Designing a minibinder against an archaeal NUDIX domain protein

A protein surface crowded with charged side chains is awkward to bind. Lysine, arginine and glutamate are comfortable in water, and a partner that covers them must repay the hydration they lose. The site considered here, on a NUDIX domain-containing protein from Archaea, mixes these residues with an exposed phenylalanine and stretches of accessible backbone. The binder is a helical protein of 77 residues. All structures and binding outcomes below come from computer prediction, not from measurement.

The target sequence is: MISSEKYKDILEEIPICCVDLLIHEGKKILLIKRNEEPEKNKWALIGGRIHKKESLINAVKRKAFEEIGCEIEIEKFLGVYETVFDKGSFEDLKTGIHTINMTYLARLKNPKEEIKVDSTSSEYKWFNKIEKNIAIAVQKVIKDSKILD

The starting binder sequence is: GQFPSPTFVRRSENMIRRARENPNSAESVERAELMVPFAESGLIASGGQDPNAARILKDAKAALVEVRAKYEASKGQ

In silico complex, binder last:
């Protein structure tokens, strides 16, 4: 198991591979409100670090299951996005953080299923428009997707 | 958070139980099929040491074998 200190050292040295998931139903998208830095209290995509030997498809399905307790149907690959935060923006990292985010568009497999956030998020919300408190990198994903057009 | 979270463990246990209790559905087969790689990657991420990840993996594999066999048998009825 990678300790928190070892993981911090890894964050200093290499970009981290992640998946992100843009869930939609028609002309609205699902976001979660972050409980942790970076970007605490901003609305963000469901997603996170890919496990070693885990496929991209399994990673996005696992993150949905883990973070909101839901099964999803993946519709398409939206592309690769990056998040770069400078020195001092997160956990006192000397070089900041750099993530590479393989981003997918999906729907809930059962739209009537109850969404249950886990402890990493304070709440969820369906958005029909881009609002100021959505993380900037996430706003770009939403715009590129054309879902809210 | 760190995998496997308490929430993930609880949700996984419930999903496996539900699949075993309703084995004649393609949905239950699919759910059992999802749980195996979720647990496998979590065990690898924990360095092979997390007892909850190991238990979930064992249970998911057993459920998958059982549920598949029952579903295939039900299609012949």
């Amino acid at each position: 198991m990678i300790s928190s200190e070892k993981y911090k050292d890894i964050l200093e040295e290499i970009p981290i591979c992640c998946v992100d998931l843009l869930i939609h139903e028609g002309k609205k998208i699902l976001l979660i409100k972050r409980n942790e830095e970076p970007e605490k209290n901003k609305w963000a995509l469901i997603g996170g670090r890919i496990h070693k030997k885990e496929s991209l498809i399994n990673a996005v399905k696992r993150k949905a299951f883990e973070e909101i307790g839901c099964e999803i149907e993946i519709e398409k690959f939206l592309g690769v996005y990056e998040t770069v935060f400078d020195k001092g923006s997160f956990e006192d990292l000397k070089t900041g953080i750099h993530t590479i985010n393989m981003t997918y568009l999906a729907r809930l497999k059962n739209p009537k299923e109850e969404i249950k956030v886990d402890s990493t998020s304070s709440e969820y919300k369906w958005f029909n428009k881009i609002e100021k408190n959505i993380a900037i990198a996430v706003q770009k994903v939403i715009k590129d997707s054309k879902i809210l057009d | 958070g760190q995998f496997p979270s308490p929430t993930f463990v609880r949700r996984s246990e419930n999903m496996i139980r539900r699949a075993r209790e309703n084995p004649n559905s393609a949905e239950s087969v699919e759910r059992a099929e999802l749980m195996v790689p979720f647990a496998e990657s979590g065990l690898i991420a924990s360095g092979g040491q997390d007892p909850n990840a190991a238990r979930i993996l064992k249970d998911a594999k057993a459920a998958l074998v059982e549920v598949r066999a029952k579903y295939e048998a039900s299609k012949g009825q």

At the start, binder helices 1 and 2 meet a target helix bearing N58, K61, R62, F65 and E66. The binder's F8, R11, M15, M35 and F38 surround target F65. To one side, binder E30 and R31 form salt bridges with target K109 and E71; to the other, binder S41 hydrogen bonds to target H51 and E54. Each round mutates the best design so far and is judged against it. Mutations always refer to the binder.

Round 1 tries K75R, and computed binding stays about the same. The position lies in helix 3, where neither lysine nor arginine makes a lasting contact with the target. Exchanging one positive side chain for another away from the interface gives little reason for a change. The starting design is kept.

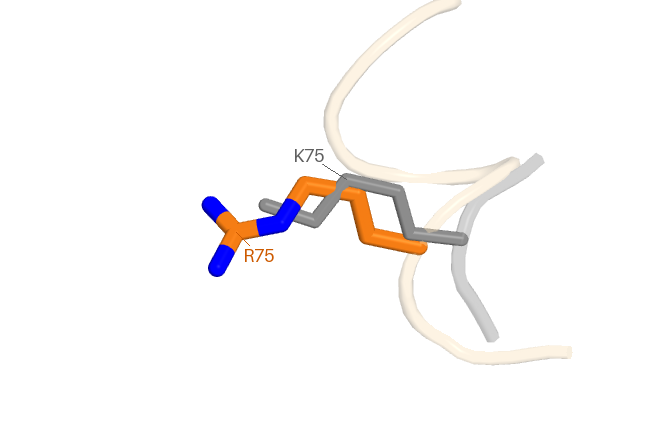
K75R, with no target residue near enough to draw; in the close-ups the old side chain is gray, the new one orange and target residues blue. In every panel, a dashed line is a polar contact in that particular model; only those that persist from model to model count as bonds in the text.

In round 2, S12H sends computed binding down. The serine, in helix 1, only grazes target F65, and with histidine the complex cannot be modelled reliably. An imidazole ring may be too bulky for a spot so close to F65, though there is no dependable structure to confirm it. S12 stays.

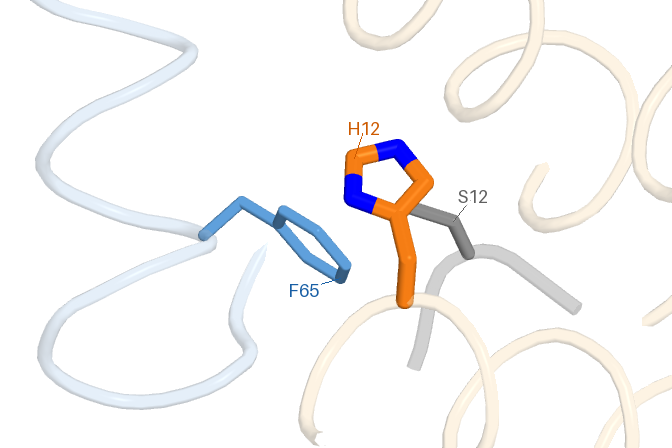
S12H beside target F65.

Round 3 brings R31D, which the calculation strongly disfavors. R31, in helix 2, forms a salt bridge with target E71, whereas the aspartate variant has no trustworthy bound arrangement. The likely trouble is that an attraction becomes a repulsion, with one carboxylate placed near another. The arginine is retained.

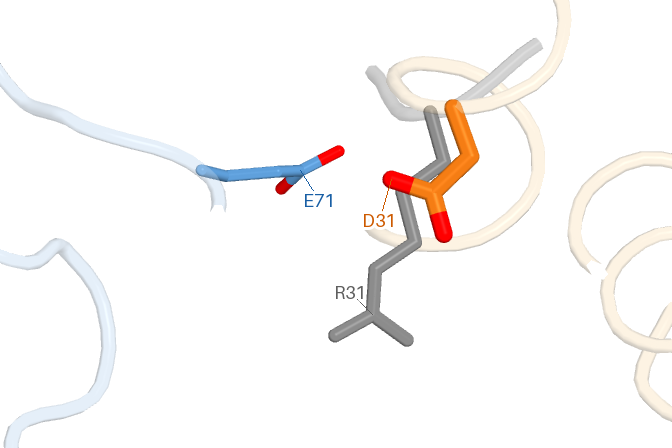
R31D beside target E71.

With P4V in round 4, computed binding goes up. Neither residue keeps in contact with the target from this loop ahead of helix 1. Elsewhere, binder S41 gains a backbone hydrogen bond to target H51. Removing proline frees the local backbone and might let the binder settle differently, but the contacts do not establish a cause. P4V joins the best design so far.

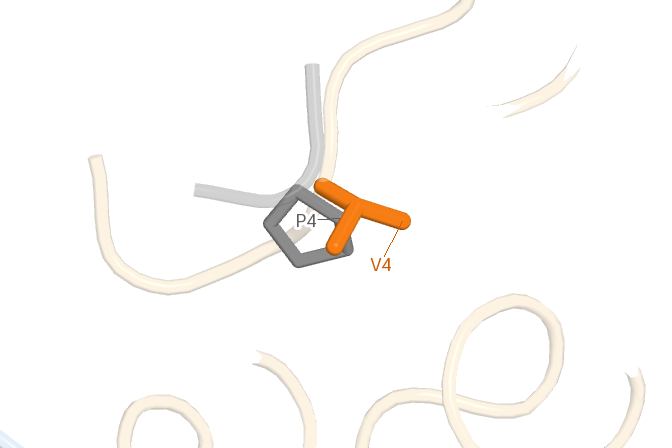
P4V, with no target residue close enough to be drawn.

Round 5 tests S46Y, and the calculation disfavors it. The serine in helix 2 brushes target M1, while the much larger tyrosine finds no stable partner. Binder P37 also loses its packing against target N58. A larger side chain need not add interface, and this one may instead nudge the helix out of place. The mutation is dropped.

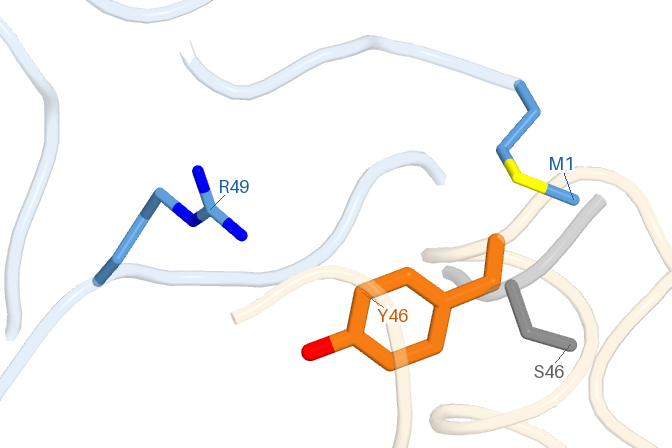
S46Y with target M1 and R49.

M15W, in round 6, raises computed binding. Both side chains pack against target F65 from helix 1, and the broad, rigid indole plausibly covers that ring well. Binder E30 also gains packing against target K109 and E71, although this brings it near the like charge of E71. The contacts cannot say which change matters most. W15 is carried forward with V4.

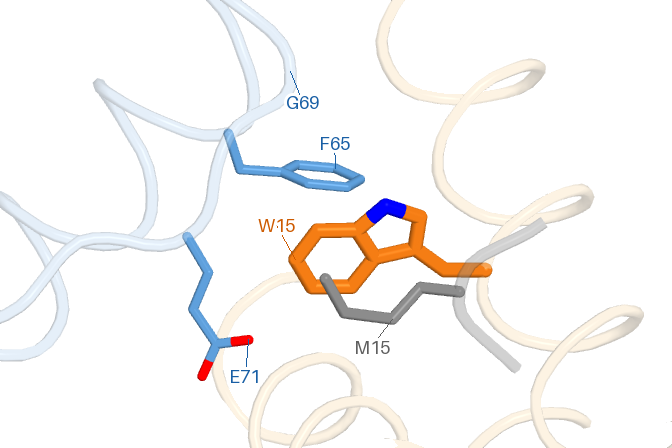
M15W with target F65, G69 and E71.

Round 7 introduces F38E, and computed binding falls sharply. F38, in helix 2, lies against target K61, R62 and F65; with glutamate, the prediction settles on no reliable complex. An acid might seem a good match for two basic neighbors, but lysine and arginine also have long hydrocarbon stems. Together with F65, these probably form a nonpolar bed that suits a ring far better than a charge. F38 remains.

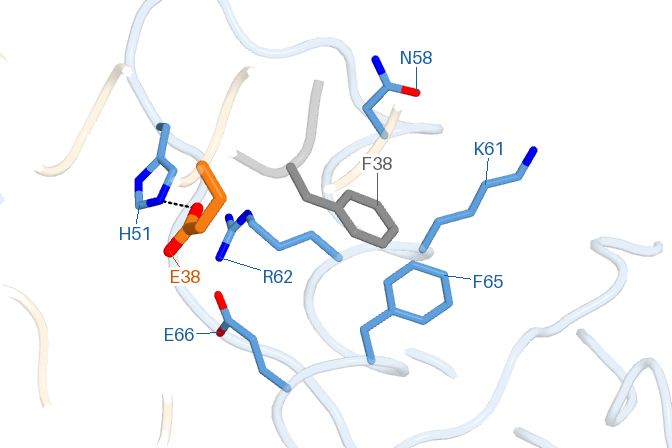
F38E with target residues including K61, R62 and F65.

In round 8, W15V leaves computed binding roughly level. Valine still packs against target F65. Binder F38 gains contact with target N58, while E30 loses its packing on E71 and K109 and the salt bridge from R31 to E71 disappears. Since a small branched residue does about as well as tryptophan, size alone cannot explain the gain over methionine. The result also suggests that R31D suffered from more than a missing salt bridge. The best design so far keeps W15.

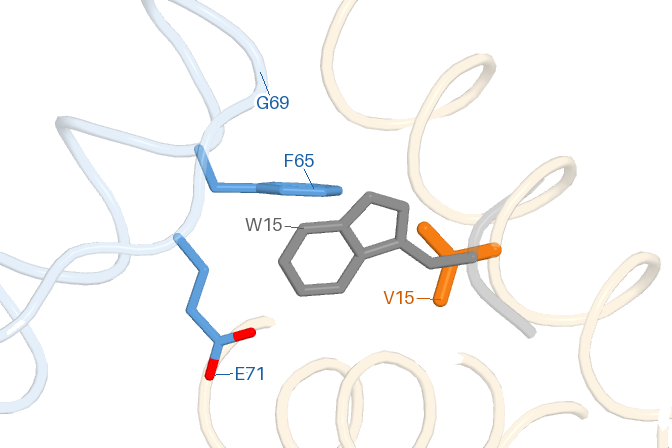
W15V with target F65, G69 and E71.

R11N, the mutation of round 9, is heavily disfavored by the calculation. From helix 1, R11 hydrogen bonds to the backbone of target F65, E66 and K116, and packs against F65, G69 and K116. The short asparagine keeps only the interactions with F65. Binder W15 gains contacts with target G69 and C70, and binder R18 pairs with target E113, but these do not compensate, and the R31 salt bridge is lost as well. Arginine seems to suit this spot because its long, positive side chain can donate hydrogen bonds to separate stretches of backbone. R11 is kept.

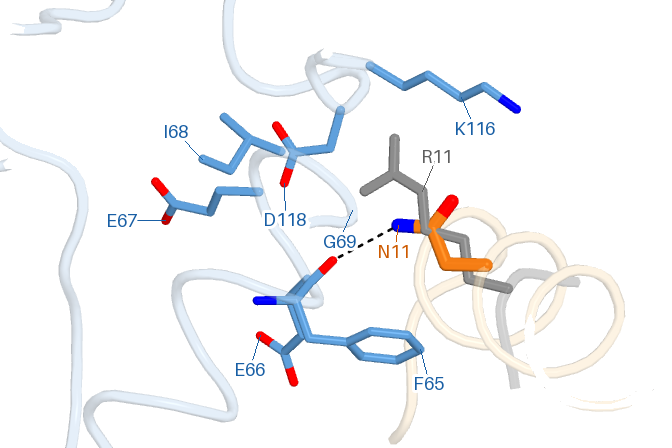
R11N with target residues including F65, E66, G69 and K116.

Round 10 makes F38Y, and computed binding goes down steeply. Tyrosine preserves the packing on target K61, R62 and F65 and even adds a hydrogen bond to the K61 backbone. Elsewhere, binder W15 gains contact with target E71, binder E27 approaches that same acid, and E30 loses its packing on E71 and K109. The hydroxyl may cost more to bury than its hydrogen bond returns, or it may shift the binder unfavorably. Phenylalanine stays.

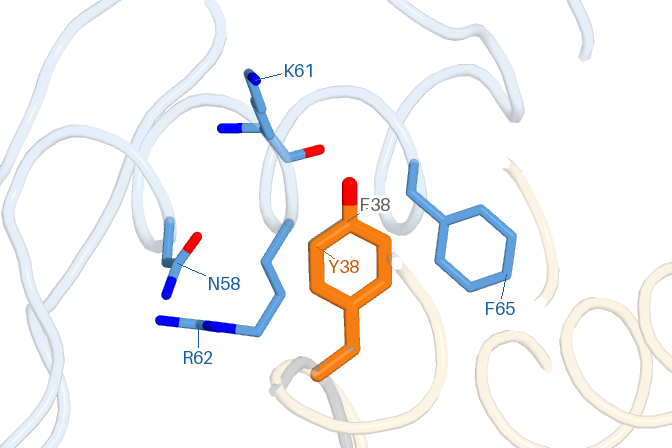
F38Y with target N58, K61, R62 and F65.

For R11Q in round 11, the outcome is a large drop in computed binding. Glutamine packs on target F65 and hydrogen bonds to the K116 backbone, but misses the backbone of F65 and E66. New contacts from binder S5 and T7 to target E66, and a salt bridge from binder R10 to target D118, do not rescue it. Though longer than asparagine, this neutral amide apparently cannot span the site either. The mutation is discarded.

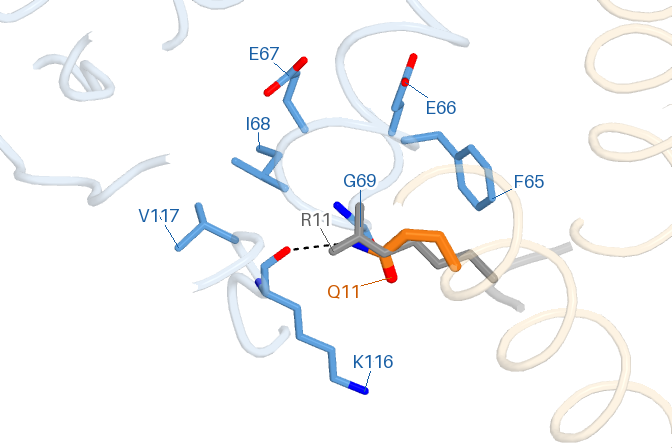
R11Q with target residues including F65, E66 and K116.

Round 12 tries P37A, which the calculation favors. Proline packs against target N58, and alanine touches it only lightly. Meanwhile binder W15 gains packing on target C70 and E71, R18 forms a salt bridge with target E113, and E30 moves away from the like charge of E71, giving up its packing there and on K109. Proline lacks the backbone NH that a helix needs for regular hydrogen bonding, so alanine may give helix 2 a better shape. The best design so far now carries V4, W15 and A37.

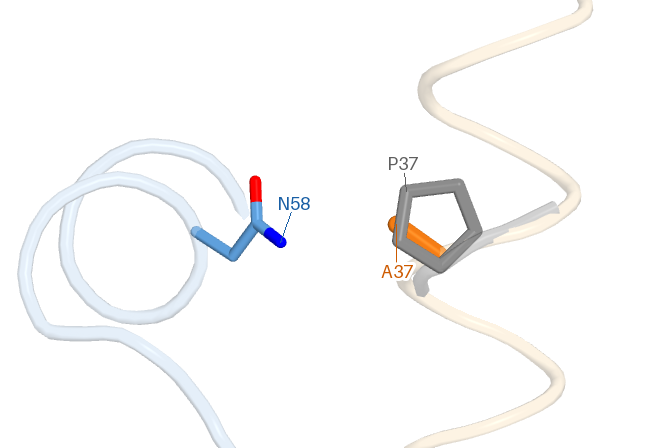
P37A beside target N58.

Q49L in round 13 makes no real difference to computed binding. In the loop after helix 2, glutamine and leucine both rest against target M1. A more hydrophobic partner for methionine earns nothing here, perhaps because the contact lies at the exposed rim of the interface. Q49 is left in place.

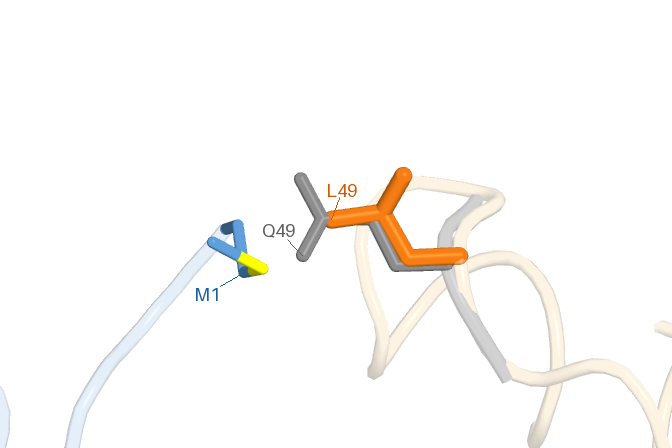
Q49L beside target M1.

In round 14, R11Y lowers computed binding by a wide margin. Tyrosine reproduces the packing on target F65, G69 and K116 and the hydrogen bond to the K116 backbone, but not the bonds to the backbone of F65 and E66. Binder L34 shifts from target K61 to E71, and E30 again nears that acid. Filling the space is evidently not enough. The end of the target helix, where backbone carbonyls point outward, probably prefers a positive hydrogen bond donor. Arginine is retained.

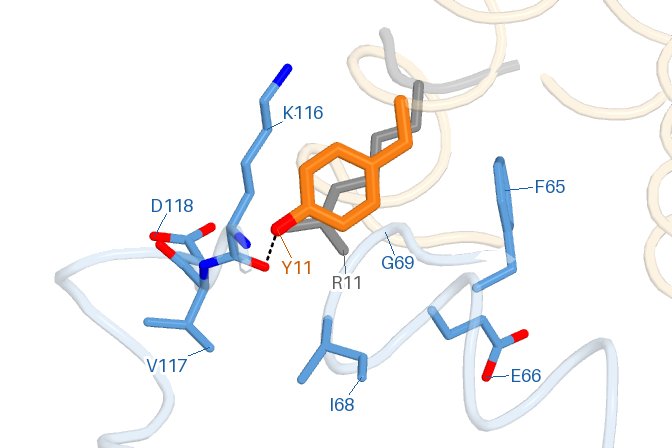
R11Y with target residues including F65, E66, G69 and K116.

Round 15 repeats F38Y, now with A37 next door, and computed binding goes down, though less steeply than before. Tyrosine again keeps the ring's packing and bonds to the backbone of target K61, while binder L34 loses its contact with K61. A penalty in both backgrounds points to the hydroxyl itself as a poor fit. F38 is kept.

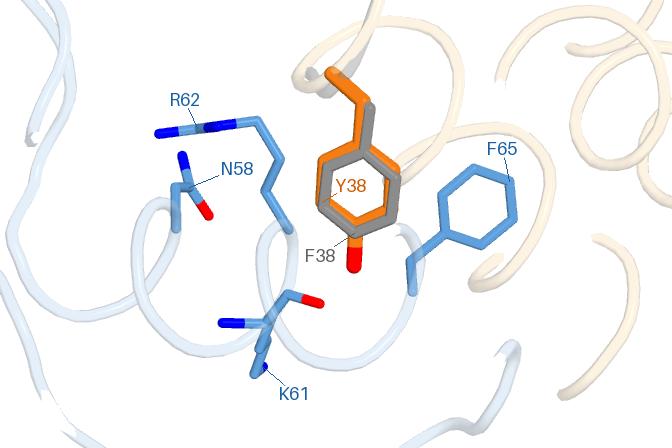
F38Y in the design carrying A37, with target N58, K61, R62 and F65.

The calculation strongly disfavors R11M in round 16. Methionine packs on target F65 and G69, but loses K116 and makes none of the backbone hydrogen bonds. It mimics the stem of arginine without the charged tip. All the replacements tried here lack both the positive charge and the bond to the E66 backbone, so either or both may be decisive. R11 stays.

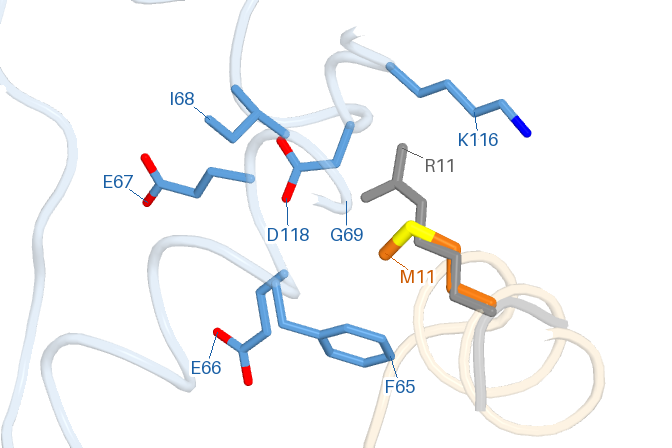
R11M with target residues including F65, E66, G69 and K116.

With F38R in round 17, computed binding drops a long way. The packing of phenylalanine on target K61, R62 and F65 gives way to a complex too uncertain to interpret. Repulsion from K61 and R62 is plausible, but glutamate and tyrosine also fare badly, so the simpler inference is that this spot prefers a wholly nonpolar group. The mutation is not adopted.

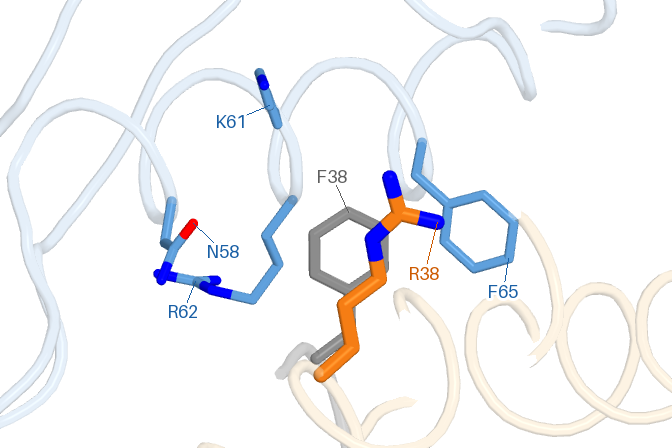
F38R with target N58, K61, R62 and F65.

Round 18 tests E30R, and computed binding is essentially unchanged. In helix 2, glutamate pairs with target K109. Arginine touches both K109 and E71, forming a salt bridge with E71 while sitting near the like charge of K109. Binder R31 takes over from R18 as the partner of target E113, and L34 moves from K61 to E71. With both charges on offer, this edge seems able to exchange one pairing for another. E30 remains.

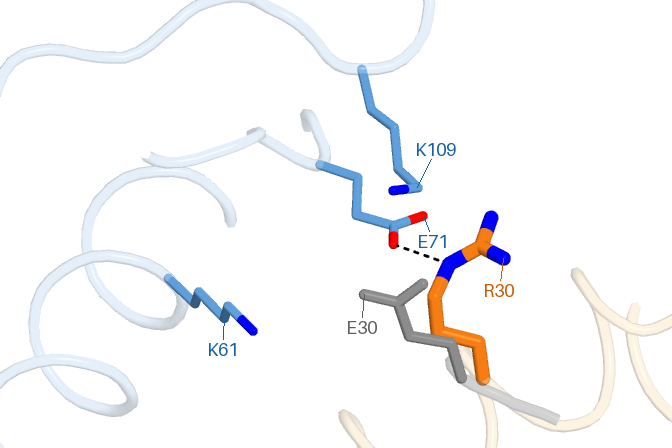
E30R with target K61, E71 and K109.

F8L, in round 19, brings computed binding down. From helix 1, phenylalanine packs on target F65 and E66, whereas leucine reaches only E66. Binder R11 loses its packing on K116 and F38 its packing on K61, despite new contacts from W15 to G69 and F38 to E66. The larger ring probably helps enclose F65 and steady its neighbors. F8 is kept.

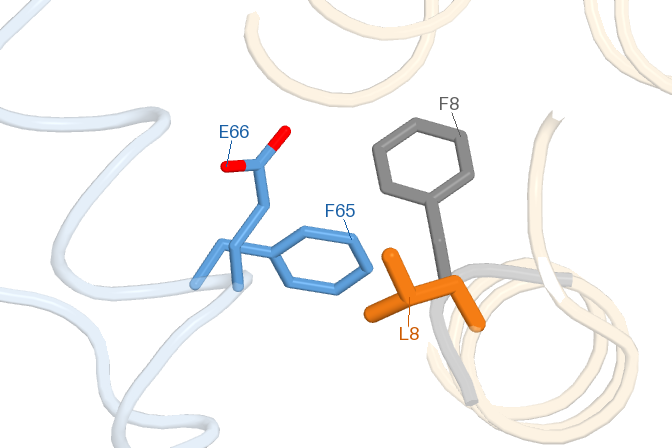
F8L with target F65 and E66.

The best design overall is the one from round 12, combining P4V, M15W and P37A. Its computed binding is far better than that of the start, and its interface is predicted with confidence.

The final binder sequence is: GQFVSPTFVRRSENWIRRARENPNSAESVERAELMVAFAESGLIASGGQDPNAARILKDAKAALVEVRAKYEASKGQ

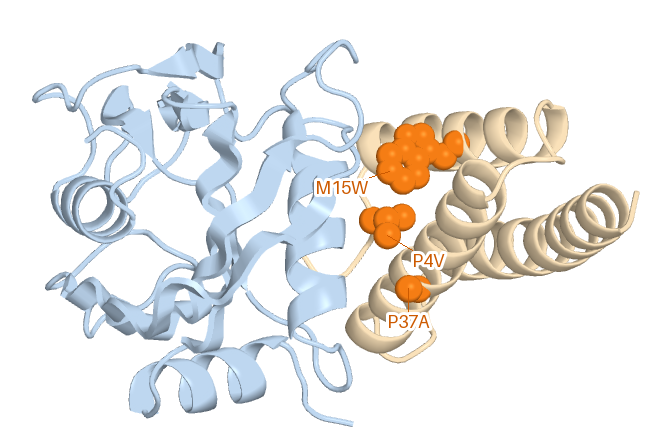
The final complex, with the target in pale blue, the binder in pale orange and side chains that differ from the start as orange spheres.

Against this target, the predictions favor a nonpolar cluster around F65, anchored by hydrogen bonds to the neighboring backbone. Binder position 38 wants phenylalanine against target K61, R62 and F65, and position 11 wants arginine reaching the backbone of target F65, E66 and K116. Phenylalanine is preferred to leucine at position 8, while position 15 accepts tryptophan or valine. Binder L34 and M35 complete the cluster, and S41 and A45 engage target H51, though these were never varied. Replacing the prolines at 4 and 37 with valine and alanine is also favored, possibly through backbone shape.

The calculations tolerate more at the edges, including either charge at position 30 and glutamine or leucine at 49. They argue against a charge or hydroxyl at 38, neutral substitutes for R11, an acid at 31 facing target E71, and bulky rings in place of the serines at 12 and 46.